# Side-chain changes in a minibinder against the ribonuclease P protein

The site on the ribonuclease P protein component of Ferriphaselus poses a mixed chemical problem. Flexible, positively charged arginines and lysines lie among nonpolar side chains and exposed backbone, so a binder must deal with charge, shape and hydrogen bonding together.

Target sequence: MLSFVHVVPRAAHVLPSKESLDFPGERRLRQRVEFNAVMVGKGLPNKCFVIYQRANEVGVSRLGIVASKRVMPTAVARNLAKRTVREAFRQLFPVECALDVVVRVRRPVRREAVAECRESLTQLFQAVQA

Starting design, a helical minibinder of 83 residues: DDIEELEELFEEAFEEFMEKAEETDDDDVIEEAFDNFFDEALEISEKAEKLGVKISSRAQRILERFFEFMEENGRYDKFFDID

All structures and binding outcomes here come from computation rather than measurement. Each step alters the template, meaning the best design so far, and is judged against it. Changed positions always belong to the binder.

Step 1. The change is E to D at position 31, in helix 2, where the glutamate lies against target K69 and R70 and hydrogen bonds to their backbone. After this change, the binder is predicted to gain affinity, and it becomes the template. D31 gives up those hydrogen bonds but touches target S68, K69 and R70, while binder Y76 gains a bond to the backbone of target R30. The shorter acid may fit this basic loop more closely.

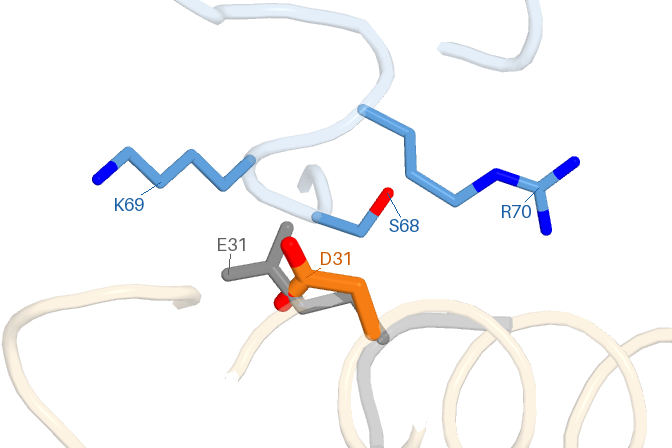
E to D at position 31, with the old side chain gray, the new one orange, and target S68, K69 and R70 blue. Throughout, dashed lines are the polar contacts of just the one model drawn; the text counts only contacts that most of the models share.

Step 2. Helix 2 receives S to Q at position 45 and E to F at position 49. S45 only grazes target K42 and G43, and E49 forms a salt bridge with that lysine. The pair improves predicted binding and is carried forward. Q45 hydrogen bonds to the backbone of target V40, F49 rests on target K42, and binder E46 takes over the salt bridge. Longer reach and added nonpolar contact could both contribute.

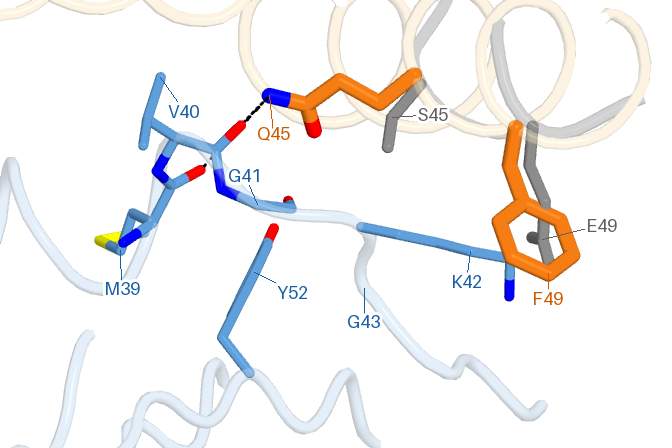
S to Q at position 45 and E to F at position 49, with target M39 through G43 and Y52.

Step 3. The changes are E to M at position 46, the partner of target K42, and F to V at position 80, which contacts target F35 and V66 from helix 4. In the model, this mutant looks like a large step backward and is dropped. M46 touches target P45 instead of pairing with the lysine, and V80 keeps the ring's partners with a smaller side chain. Lost charge, poorer filling or both may be responsible.

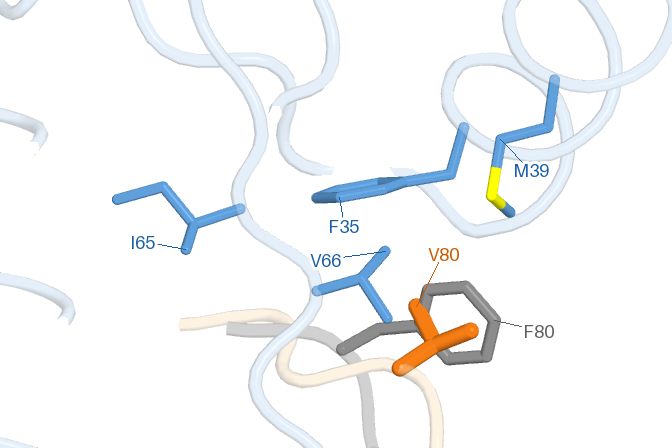
F to V at position 80, with target F35, M39, I65 and V66.

Step 4. This step combines L to V at position 42 with F to I at position 49. In helix 2, L42 sits against target G43, P45 and V50, and F49 against target K42. Predicted binding goes down sharply, so the template stands. V42 no longer reaches the glycine, although I49 still meets the lysine. Binder Q45 and E46 also lose their polar links, which suggests that beta-branched residues seat this helix less well.

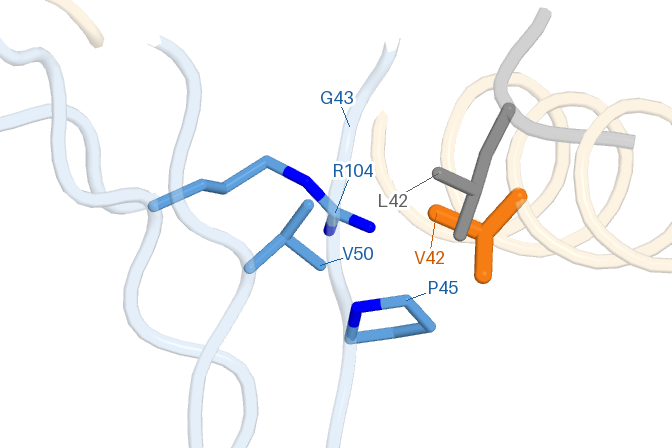
L to V at position 42, with target G43, P45, V50 and R104.

Step 5. The change is E to K at position 71, in helix 3, where the glutamate forms a salt bridge with target R32. Against the target, the variant is predicted to perform far worse than the template and is set aside. K71 finds no lasting partner, and binder E32, F34 and Y76 lose contacts too. The likely cause is that an attraction to the arginine becomes a repulsion.

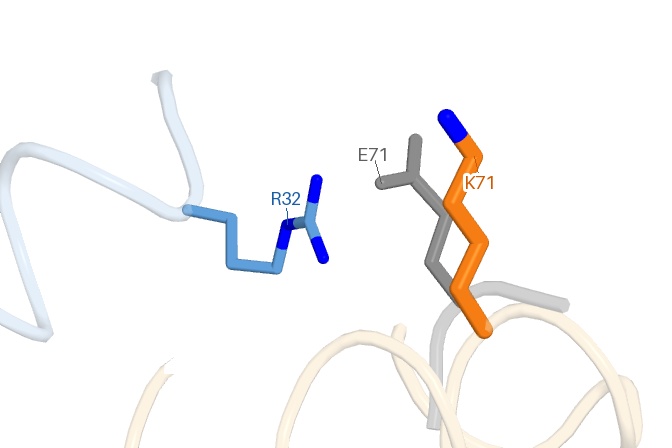
E to K at position 71, with target R32.

Step 6. The change is F to D at position 79, in helix 4. F79 leans on target S68 and shares a main-chain hydrogen bond with target A67. After this change, the binder is expected to show a large loss in affinity, and the template stays. D79 touches target R78 but keeps neither original contact. An acid near an arginine apparently does not make up for leaving the target's backbone.

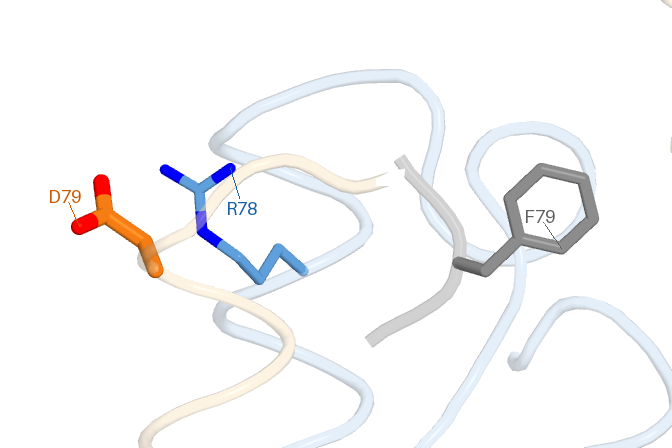
F to D at position 79, with target R78 and the old binder laid onto the new pose.

Step 7. The changes are F to L at position 34 and L to T at position 63. F34, in helix 2, contacts target V66, while binder L63, in helix 3, contacts target V40. Together they severely impair modelled binding and are not kept. L34 has no persistent contact, and T63 only brushes target N36 and V40. Both valines lose nonpolar cover, which new polar links from binder D35 and Q45 seem unable to offset.

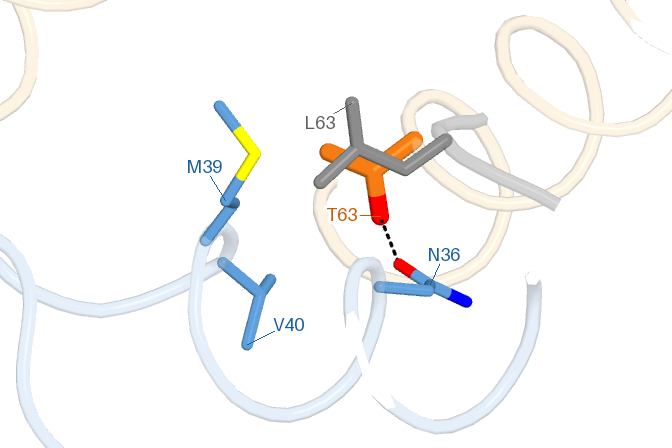
L to T at position 63, with target N36, M39 and V40.

Step 8. This step pairs L to I at position 63, next to target V40, with K to L at position 78, whose backbone in helix 4 hydrogen bonds to target R78. The computed result looks like a major setback, leaving the template in place. I63 still meets the valine, but L78 loses the bond and only skims target A67 and K69. Binder Q45, E46 and Q60 also lose polar links, so the cost may be spread across the interface.

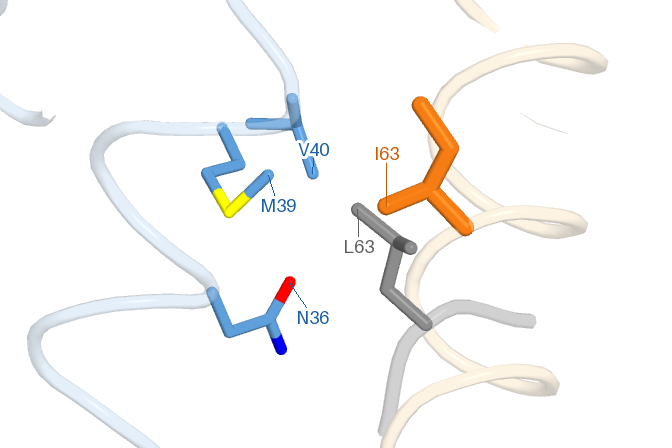
L to I at position 63, with target N36, M39 and V40.

Step 9. The changes are F to Q at position 49, beside target K42, and D to E at position 81, in the tail. D81 bonds to the backbone of target I65 and forms salt bridges with target K82 and R86. Predicted binding falls steeply, and neither change is kept. Q49 makes no stable contact, while E81 retains the backbone bond but switches its salt bridging to target R78. Either the missing ring or the displaced charge could explain the loss.

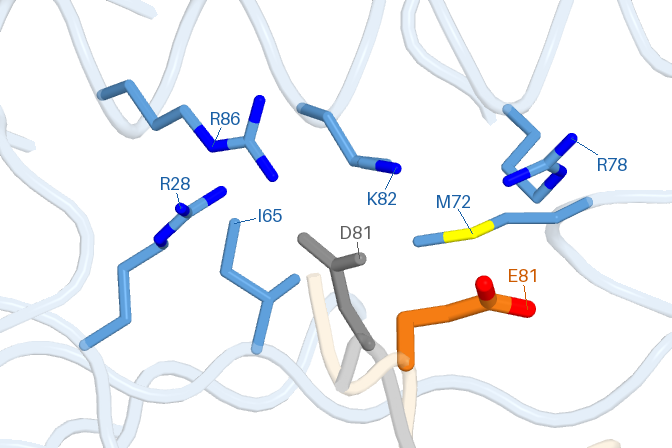
D to E at position 81, with target I65, R78, K82 and R86.

Step 10. The changes are E to K at position 46, which pairs with target K42, and E to Y at position 68, in helix 3 at the fringe of target R32. The variant performs far worse than the template in the model and is discarded. K46 has no regular partner, and Y68 remains peripheral. Charge reversal beside the target lysine is a plausible cause, though removing an acid near the arginine may also matter.

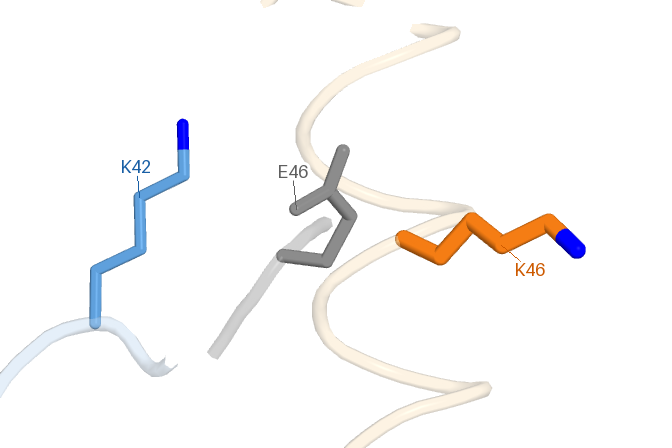
E to K at position 46, with target K42.

Step 11. This step joins E to S at position 46 with F to I at position 67. E46 pairs with target K42, and F67, in helix 3, lies against target R32, F35 and N36. After these changes, the binder is predicted to lose affinity, so the template holds. S46 does not engage the target, and I67 keeps target R32 and N36 but misses F35. The lost salt bridge and lost aromatic contact are both possible causes.

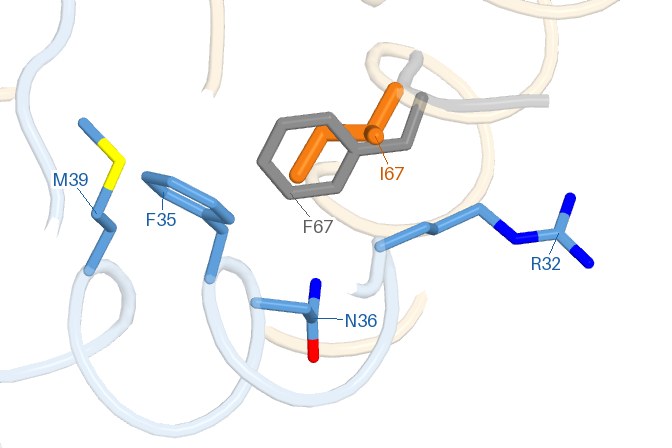
F to I at position 67, with target R32, F35, N36 and M39.

Step 12. Helix 2 receives E to P at position 32 and K to Y at position 50. E32 touches target R70, whereas K50 has no consistent partner. The combination improves computed binding and becomes the template. P32 makes no lasting contact, Y50 lies on target L44, and the whole binder shifts. Binder D31 gains a salt bridge with target R70 and binder Q45 bonds to the backbone of target G41, while binder F34, D35 and F38 lose contacts. The gain may come from the tyrosine, the new pose or both.

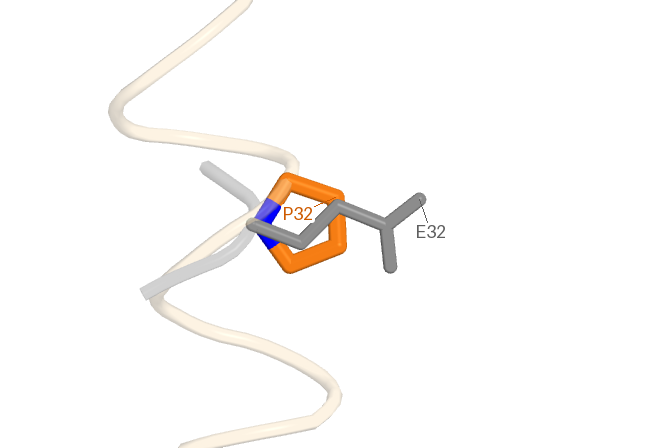
E to P at position 32, with the old binder laid onto the new pose and no target residue close enough to draw.

Step 13. The changes are K to D at position 54, a loop residue without a firm target contact, and F to M at position 80, whose ring now meets target M39 and V66. The modelled mutant looks like an improvement and is adopted. D54 lightly touches target K42, while M80 keeps both partners and adds a main-chain hydrogen bond with target A67. Binder D39 and D77 gain salt bridges with target R106 and K69, respectively. Methionine may offer reach that valine lacks and flexibility that phenylalanine lacks, but its effect is not isolated.

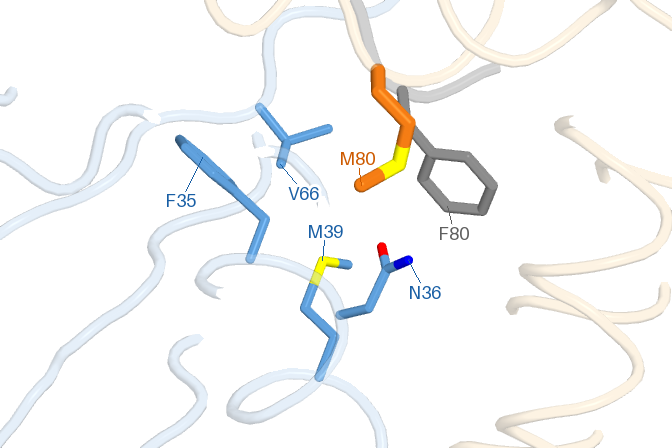
F to M at position 80, with target F35, N36, M39 and V66.

Step 14. The changes are Q to S at position 45 and I to L at position 82. Q45 bonds to the backbone of target M39, G41 and G43 and touches target K42 and Y52; I82, in the tail, contacts target R32 and F35. Expected binding drops greatly, and the template is retained. L82 keeps both partners, but S45 merely rests against target G43. The lost hydrogen bonds are the likelier explanation.

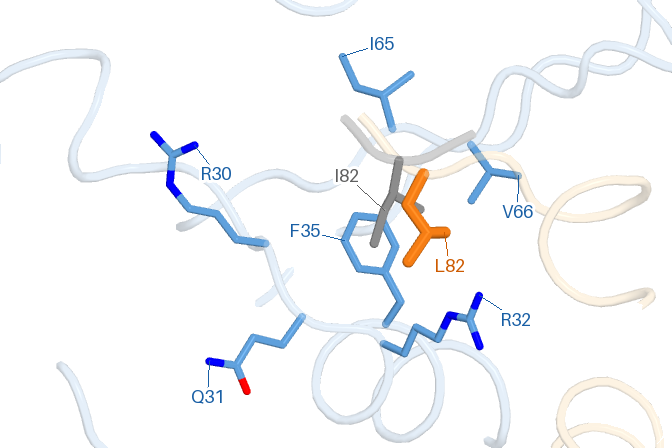
I to L at position 82, with target R30, Q31, R32, F35, I65 and V66.

Step 15. Helix 4 receives D to R at position 77 and F to M at position 79. D77 forms a salt bridge with target K69, and F79 now lies on target R70. The variant is predicted to perform far worse than the template and is not adopted. R77 has no settled contact, and M79 trades the arginine contact for a main-chain bond with target A67. A positive charge probably suits this basic loop poorly, and losing the ring may add to the cost.

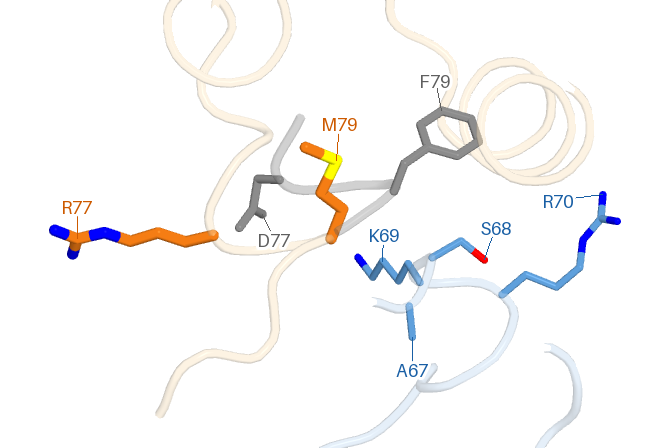
D to R at position 77 and F to M at position 79, with target A67 through R70.

Step 16. The change is D to W at position 83, the C-terminal residue, whose backbone hydrogen bonds to target K82. After this change, the binder shows a large loss in computed affinity, and the aspartate stays. W83 bonds through its backbone to target R28 and spreads over target R28, L63, G64, I65 and R86. These added contacts do not explain the result. Accommodating the ring may disturb distant interactions, since binder D31 loses its salt bridge and binder Q45 loses backbone bonds.

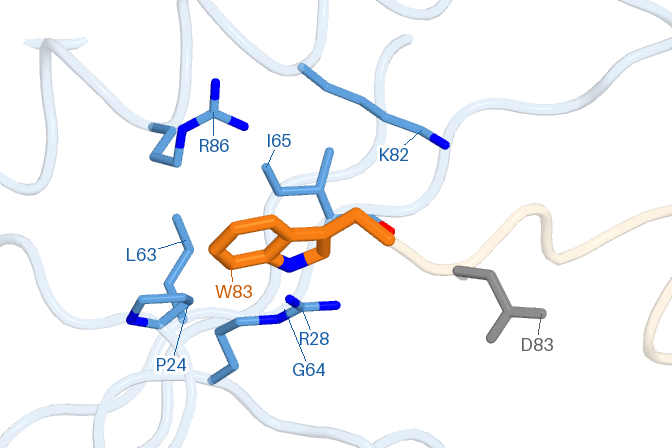
D to W at position 83, with target R28, L63, G64, I65, K82 and R86.

Step 17. The changes are E to G at position 46 and D to G at position 77. E46 now touches target P45 and shares a main-chain bond with target G43, while D77 pairs with target K69. The pair strongly impairs predicted binding and is dropped. G46 keeps only the main-chain bond, and G77 just grazes target R32. Besides removing acids that face a basic surface, the glycines may loosen their helices.

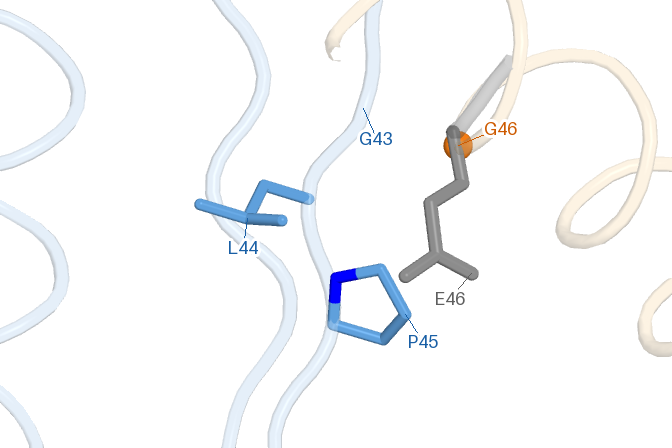
E to G at position 46, with target G43, L44 and P45.

The best design overall is the template from step 13, which carries D31, P32, Q45, F49, Y50, D54 and M80. It is predicted to bind far better than the starting design, and its interface is modelled with confidence.

Final sequence: DDIEELEELFEEAFEEFMEKAEETDDDDVIDPAFDNFFDEALEIQEKAFYLGVDISSRAQRILERFFEFMEENGRYDKFMDID

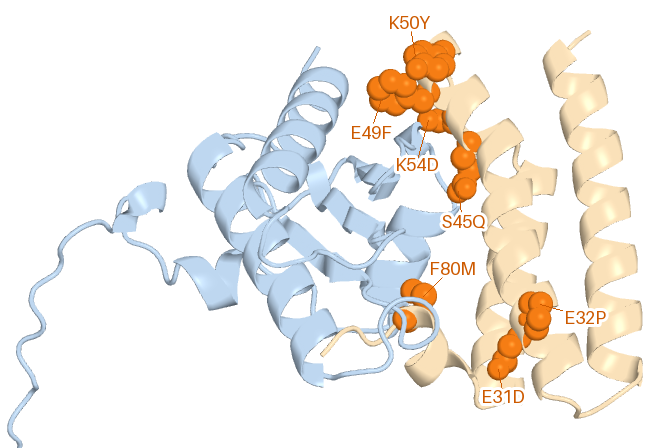
The final complex, with the target pale blue, the binder pale orange, and side chains that differ from the start as orange spheres.

Against this target, the predictions favor acids placed opposite particular basic residues: binder D31 and D35 at target R70, D39 at target R106, E71 at target R32, D77 at target K69, and D81 at target R78 and K82. Single changes support the short acid at position 31 and glutamate over lysine at 71. Glutamate also appears preferable at 46, although every replacement there comes with a second change.

Between the charges, the predictions favor substantial nonpolar side chains: binder L42 on target P45, V50 and Y52, aromatic rings at 49 and 50 around target L44, binder L63 and F67 near target V40, F79 on target R70, and methionine at 80 on target M39 and V66. They also favor hydrogen bonds to exposed target backbone, from glutamine at 45 and from the main chain of helix 4. Most of these preferences rest on paired changes and are correspondingly less certain.

The predictions disfavor positive charge at binder positions 46, 71 and 77, smaller or beta-branched replacements at the nonpolar contacts, aspartate at 79, and glycine in place of the helical acids. They also disfavor tryptophan at 83, where added local contact comes with losses elsewhere in the interface.